Shaping a nanobody against a TfoX domain

A loop phenylalanine stood out on this bacterial TfoX N-terminal domain-containing protein, because all three binding loops of the starting nanobody (CDR1, CDR2 and CDR3) converged on it. Every structure and outcome described here was computed, and nothing was measured.

Target sequence: MPYDPHLADLMRDALKRRKGISEKKMFGGFCWMLNGNMLCGVEVGRFMFRVGKDLEAEALTRPGAVVIDFNGRRMGGMVWVEADACIETGLKDWISFAAQFAGSLPPK

Starting nanobody: EVQLQASGGGLVQPGGSLRLSCAASGIDVDDIVNSWYRQAPGKQREVVATIVGDFFIDYQDSVEGRFTISRDMAKNTVYLQMNSLKPEDTAVYFCNAGYLYGGGPGYWGQGTQVTVSS

The predicted pose of the binder on its target:
């Protein structure tokens, strides 16, 4: 499977009390939107977070965070975070960090 | 079966415009990473523009400001509007569709020739 259902359930639990969250099937798995704007996602063994280009450098200083490349293109403003590192250090902290960017965008 | 049908190439003068289309079937353009690539004679295939959902668009530096990637969800089609064309844009253009999760080469359309010549 292109995503881990257990990690998806962990993300659902971490997001359950946040207003404005919707779930969307994308990329062969799931993504979550904040007020209609892409916030985060899940793959096998890692989460995806949209942090925006201004916060990307800070995001990459955190344990387990790496850039996203797709077919030779850097997807700026988005990072992969290894699930073990993310769960141990705080999935909700990562969500709050990403929500700084996504929450600043006009609602869709 | 997933199919990508690229079209819209042709011969244009420098400064002209073309609109390439990539009609998708068997896959929803909202679920995938869509990219336009090009390959000039004797060169490696290179990514020109990428669109992911409604939240990410990126362009090669040499085309930014001149090319616009977009999608029409009703037609399940991805477009590349090419303005201010230069001889350096001459290439065969290919569309690609792939899942972000799981990786792999994705699906490729057949190329459409773009020739910019006086």
């Amino acid at each position: 499977m292109p995503y881990d259902p257990h990690l998806a359930d962990l993300m659902r639990d971490a997001l359950k009390r946040r207003k404005g969250i919707s779930e969307k099937k994308m990329f062969g798995g799931f993504c979550w939107m904040l007020n209609g704007n892409m916030l985060c996602g899940v793959e096998v063994g890692r989460f995806m977070f949209r942090v925006g280009k201004d916060l990307e450098a800070e995001a990459l200083t955190r344990p387990g965070a790496v850039v996203i490349d797709f077919n030779g293109r850097r997807m700026g403003g988005m990072v992969w975070v290894e699930a073990d590192a993310c769960i141990e250090t705080g999935l909700k902290d990562w969500i709050s960090f990403a929500a700084q960017f996504a929450g600043s965008l006009p609602p869709k | 079966e997933v199919q990508l049908q690229a079209s819209g190439g042709g011969l244009v003068q420098p400064g002209g415009s073309l609109r390439l289309s990539c009609a998708a079937s068997g896959i929803d353009v909202d679920d995938i990473v869509n990219s336009w690539y090009r390959q000039a004679p004797g060169k490696q295939r290179e990514v020109v523009a990428t669109i992911v959902g409604d939240f990410f668009i990126d362009y090669q530096d040499s085309v930014e400001g001149r090319f616009t990637i977009s999608r029409d969800m009703a037609k399940n089609t991805v477009y590349l509007q090419m303005n201010s064309l230069k001889p350096e844009d001459t290439a065969v253009y290919f569309c690609n569709a792939g899942y972000l999760y799981g990786g792999g080469p994705g699906y490729w359309g057949q190329g459409t020739q773009v020739t910019v010549s006086s």

Numbering runs sequentially along each chain, with no antibody scheme. That phenylalanine, target Phe27, shared a largely hydrophobic site with target Met48, Phe70, Met75 and Trp80. Each candidate was made from the incumbent, the best design so far, and only mutations bringing a predicted gain were carried forward.

Asparagine in place of Gly102, in the binder's CDR3, was predicted to be tolerated. This position hydrogen-bonded to target Glu43 through its backbone, which either residue could supply.

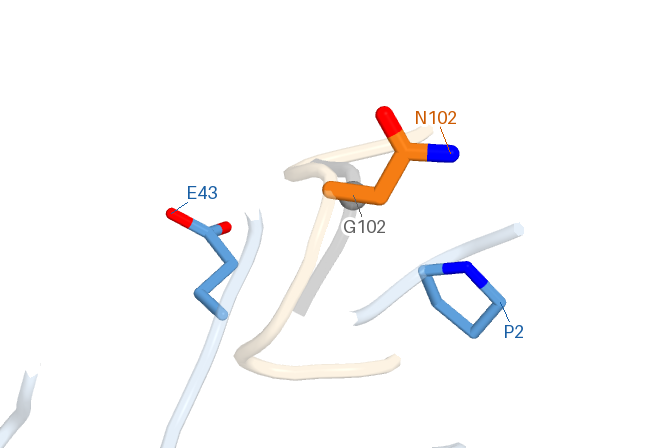
Asparagine (orange) in place of Gly102 (gray), with target Pro2 and Glu43 in blue. In every panel, a dashed line is a polar contact in that particular model; some don't hold up in repeat predictions, and the text doesn't count them.

Methionine in place of Tyr59, in CDR2, made little predicted difference. A backbone hydrogen bond to target Arg73 gave way to a glancing contact, suggesting that the bond contributed little.

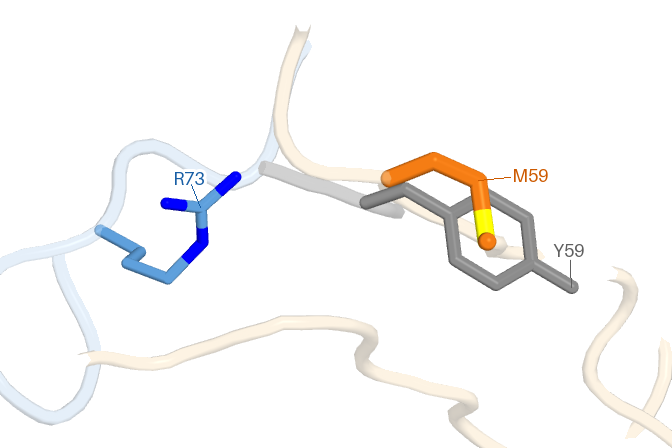
Methionine in place of Tyr59, with target Arg73.

Tyrosine in place of Val33, in CDR1, brought a predicted gain and joined the incumbent. Both residues lay against target Phe70, but a ring offers that phenylalanine a broader surface than valine does. Binder Thr50 now met Phe70 too, which may have helped.

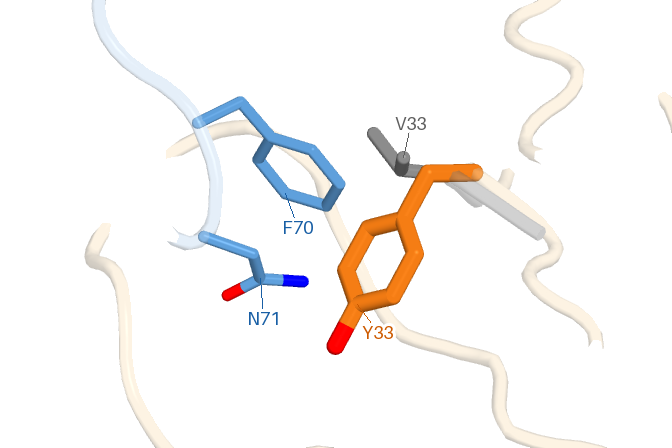
Tyrosine in place of Val33, with target Phe70 and Asn71.

Phenylalanine in place of Leu100 and arginine in place of Gly103, both in CDR3, were together predicted to be neutral. The ring kept leucine's contacts with target Phe27, Met48 and Phe70 and added Met75 and Trp80. Arginine reached target Phe70, where glycine had lacked a steady partner. The contacts did not explain why this extra packing earned nothing.

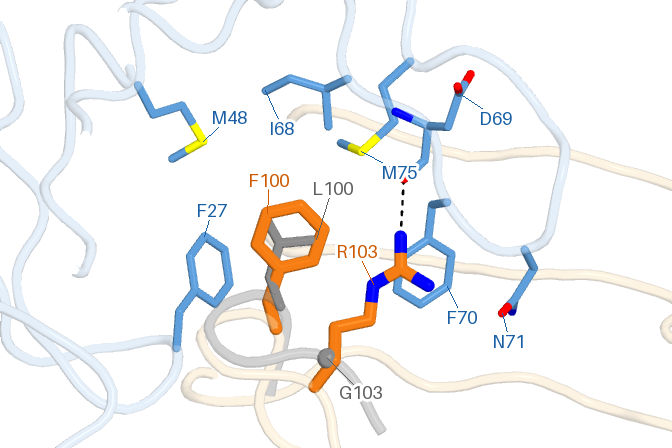
Phenylalanine in place of Leu100 and arginine in place of Gly103, with target Phe27, Met48, Phe70 and Met75.

Tryptophan in place of Tyr101, in CDR3, was predicted to destabilize the complex. Tyrosine had nestled among target Pro2, Phe27, Gly29, Val42, Glu43, Met48 and Trp80, hydrogen-bonding to the backbone of Phe30 and Val42. Tryptophan retained some packing and reached target Cys31 but lost both bonds. The pocket seemed to suit a smaller ring tipped with a hydroxyl.

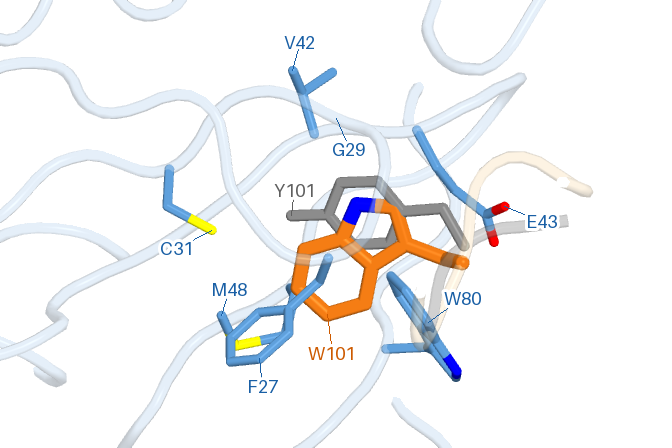
Tryptophan in place of Tyr101, with target Phe27, Cys31, Val42 and Trp80.

With methionine in place of Val52, in CDR2, the prediction hardly moved. Valine touched target Phe27, and the longer side chain also reached Phe70 and Met75, without evident benefit. Valine stayed.

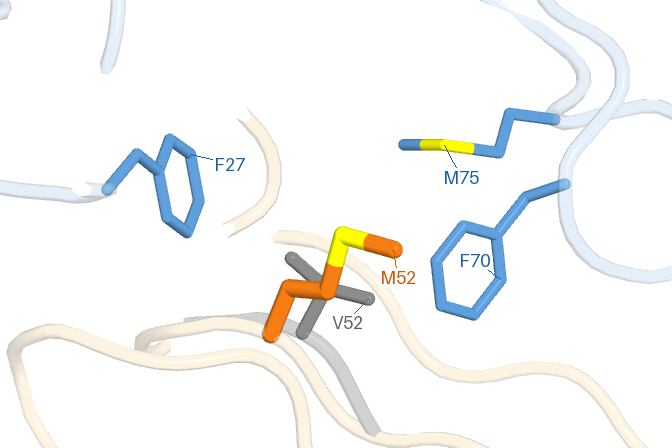
Methionine in place of Val52, with target Phe27, Phe70 and Met75.

Glutamate in place of Asp30, in CDR1, was predicted to be tolerated. Both acids formed a salt bridge with target Lys24, whose flexible side chain presumably accommodated the extra length.

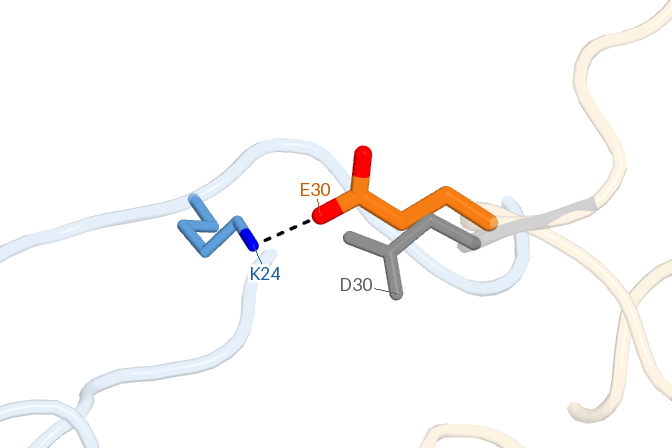
Glutamate in place of Asp30, with target Lys24.

Glycine in place of Tyr101 produced a predicted loss. Without a side chain, this position only grazed target Glu43, Arg46 and Trp80. Tyrosine's packing and hydrogen bonds were gone, the likely cause of the decline.

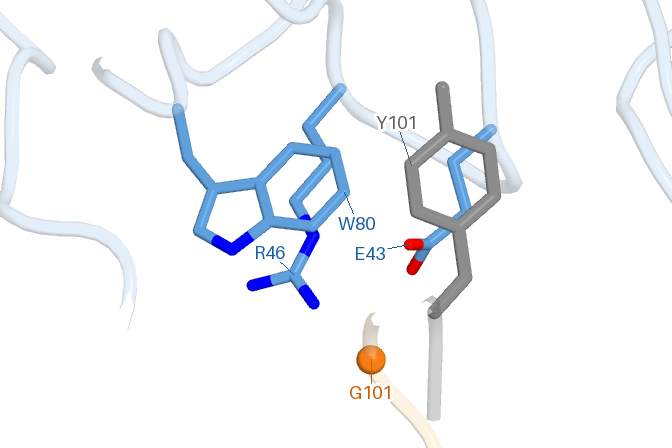
Glycine in place of Tyr101, with the old binder laid onto the new pose beside target Glu43, Arg46 and Trp80.

Glutamine in place of Phe55, in CDR2, was predicted to be damaging. The ring had rested against target Phe27, Met38, Arg50 and Met78. Glutamine made hydrogen bonds to target Arg50 and the backbone of Gly36 and Met38, but left Phe27 and Met78, while binder Asp54 lost its salt bridge to target Lys108. The new polar bonds apparently could not repay those losses.

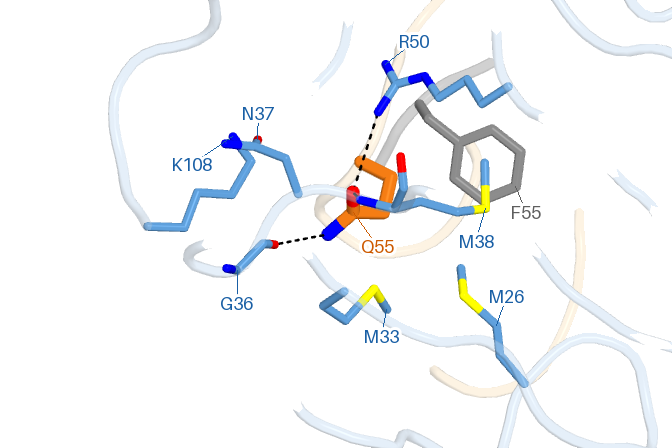
Glutamine in place of Phe55, with target Gly36, Asn37, Met38 and Arg50.

Aspartate in place of Phe55, combined with leucine in place of Tyr99 in CDR3, gave a large predicted loss. Aspartate traded hydrophobic contacts for salt bridges with target Arg50 and Lys108, while leucine kept tyrosine's contact with target Phe27 but not Gly28. The binder shifted, and its Asp54 again lost its salt bridge. Removing two aromatic rings was plausibly costly, though the blame could not be divided.

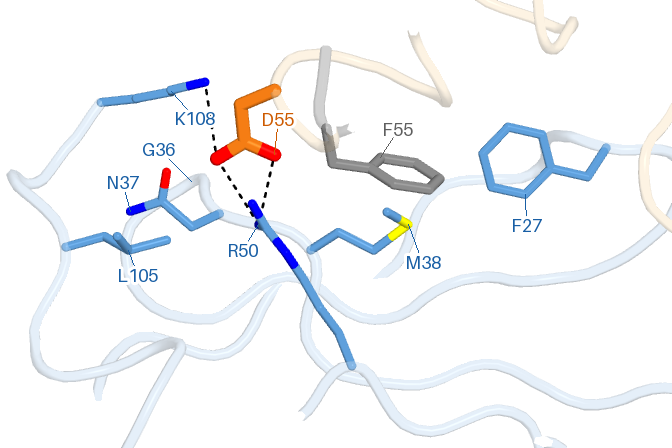
Aspartate in place of Phe55, with target Phe27, Asn37, Arg50 and Lys108.

Threonine in place of Asp31, in CDR1, and phenylalanine in place of Leu100 were together predicted to stabilize the complex, and both entered the incumbent. Threonine preserved aspartate's contact with target Met26 and its backbone hydrogen bond to Phe27. Phenylalanine again extended the packing to target Met75 and Trp80. Fuller packing and less charge beside a hydrophobic loop were both possible explanations.

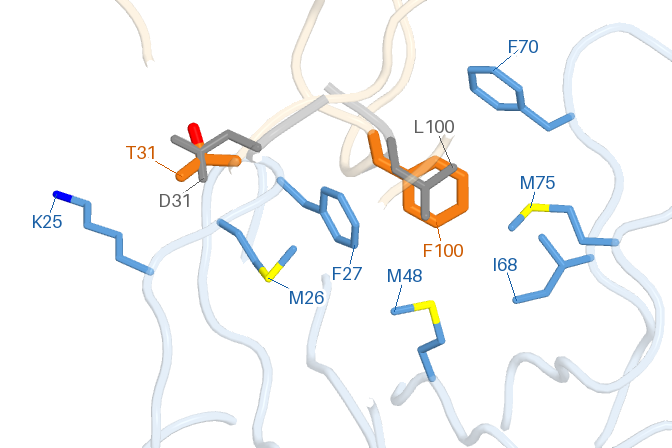
Threonine in place of Asp31 and phenylalanine in place of Leu100, with target Met26, Phe27, Met48 and Met75.

Arginine in place of Gly103, now alone, left the prediction about level despite again reaching target Phe70, and was not kept. This candidate differed from the earlier arginine candidate only by binder Thr31, yet matched a better incumbent, an indirect hint that threonine mattered.

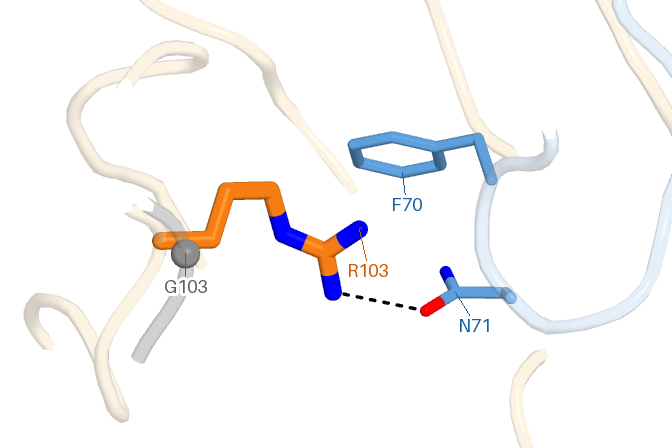
Arginine in place of Gly103, with target Phe70 and Asn71.

Glycine in place of Thr31, with methionine in place of Gly53 in CDR2, led to a predicted loss. Position 31 kept its backbone bond but let go of target Met26. Methionine pressed against target Met26 and Phe27, where glycine had only brushed Phe27, and binder Phe55 lost its packing against target Arg50. Either a looser CDR1 or a crowded CDR2 could have been responsible.

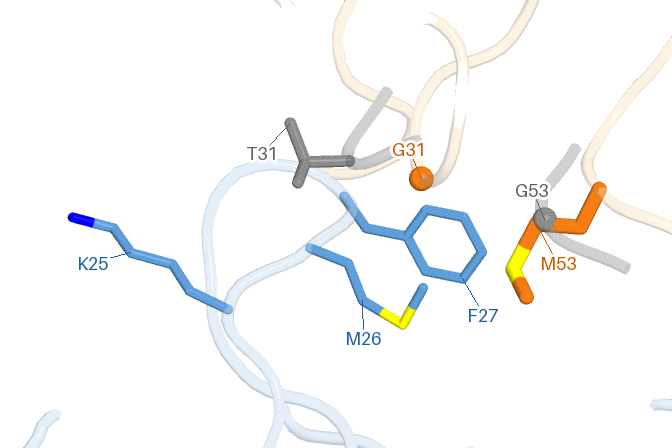
Glycine in place of Thr31 and methionine in place of Gly53, with target Lys25, Met26 and Phe27.

Tyrosine in place of Phe56, in CDR2, was predicted to be neutral. Either ring leaned on target Met75, and the added hydroxyl found no steady partner.

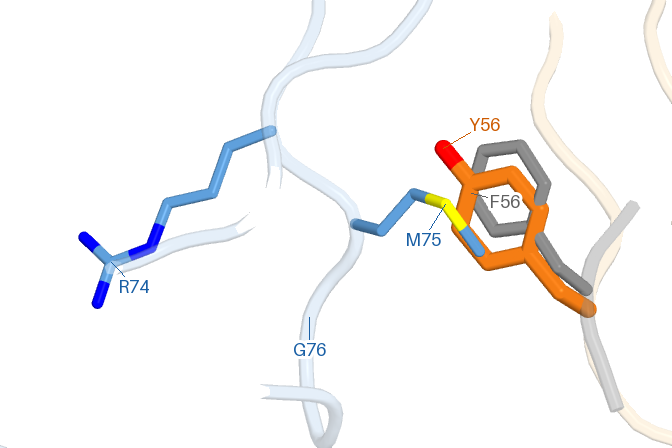
Tyrosine in place of Phe56, with target Arg74, Met75 and Gly76.

Methionine in place of Val52, tried on the current incumbent, was predicted to be advantageous and was kept. Valine here touched target Phe27 and Met75, and methionine added Phe70. The same methionine contacts had brought no benefit earlier, so their value may have depended on binder Thr31 or Phe100, the latter sharing those three target partners.

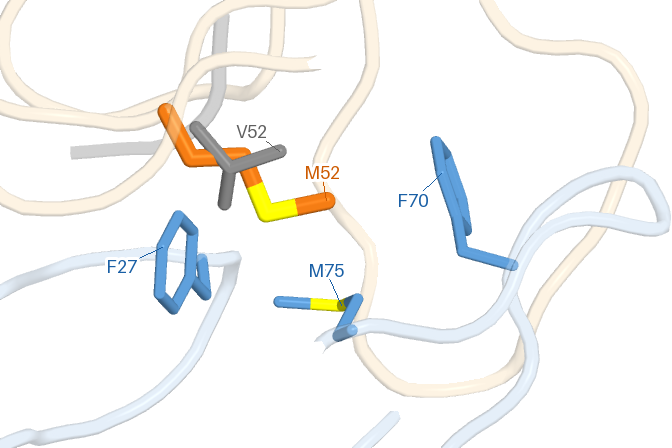
Methionine in place of Val52, with target Phe27, Phe70 and Met75.

Lysine in place of Tyr33 and threonine in place of Tyr99 were jointly predicted to be severely damaging. Lysine still met target Phe70, and threonine met Phe27 but no longer Gly28. Elsewhere, hydrogen bonds vanished between binder Tyr37 and target Asn71, and between binder Tyr101 and target Phe30. The two rings may have supported their neighbors, but their effects were not separated.

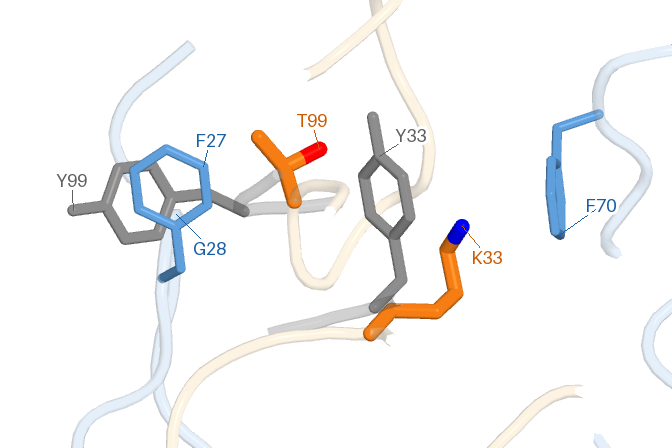
Lysine in place of Tyr33 and threonine in place of Tyr99, with target Phe27, Gly28 and Phe70.

Methionine in place of Asp30 was predicted to destabilize the complex. The salt bridge to target Lys24 disappeared, leaving a faint contact with target Met26. Since glutamate had been tolerated, negative charge appeared to matter more than exact length.

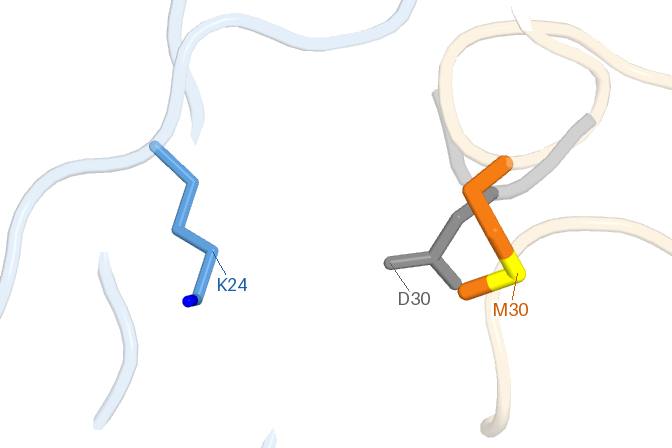
Methionine in place of Asp30, with target Lys24.

Glutamate in place of Tyr33 caused a large predicted loss. It still touched target Phe70, although binder Phe55 and Tyr101 lost contact with target Met26 and Met48, respectively. Shielding a charge from water against a hydrophobic ring is costly, which could explain why this position suited valine and especially tyrosine, while both candidates with a charge here fared poorly.

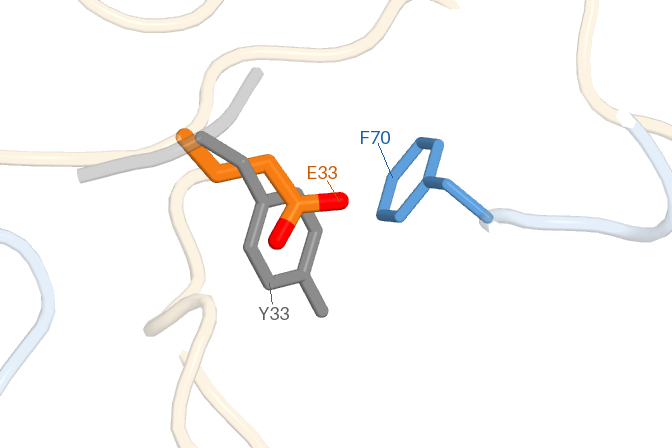
Glutamate in place of Tyr33, with target Phe70.

The best design overall carried threonine in place of Asp31, tyrosine in place of Val33, methionine in place of Val52 and phenylalanine in place of Leu100. It showed a large predicted gain over the start, with a confidently modelled interface.

Final nanobody: EVQLQASGGGLVQPGGSLRLSCAASGIDVDTIYNSWYRQAPGKQREVVATIMGDFFIDYQDSVEGRFTISRDMAKNTVYLQMNSLKPEDTAVYFCNAGYFYGGGPGYWGQGTQVTVSS

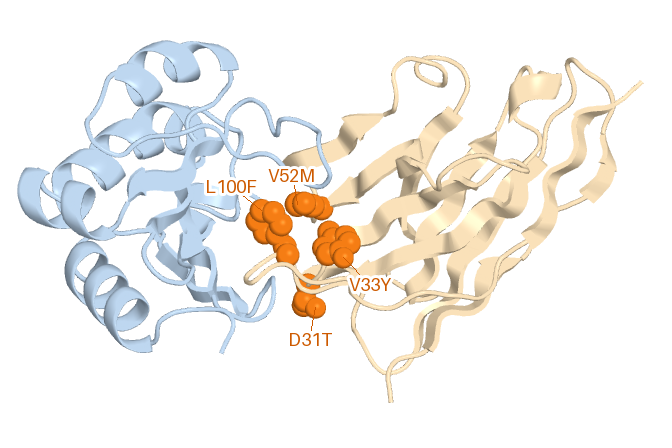
The final complex, with the target pale blue, the binder pale orange and the side chains that differ from the start as orange spheres.

Against this target, the predictions favored covering Phe27, Phe70 and the nearby methionines with aromatic and hydrophobic side chains. On the binder, that meant tyrosine at 101 for packing and hydrogen bonds to the target backbone, phenylalanine at 55, and tyrosine at 33. Threonine at 31 and phenylalanine at 100 were favored as a pair, and methionine at 52 once they were present. Position 30 called for an acid facing target Lys24. Tyrosine at 99 looked worth keeping, though it was only replaced alongside other mutations. The predictions disfavored charge at 33, glycine or tryptophan at 101, and polar replacements for the ring at 55, even when these made new hydrogen bonds or salt bridges.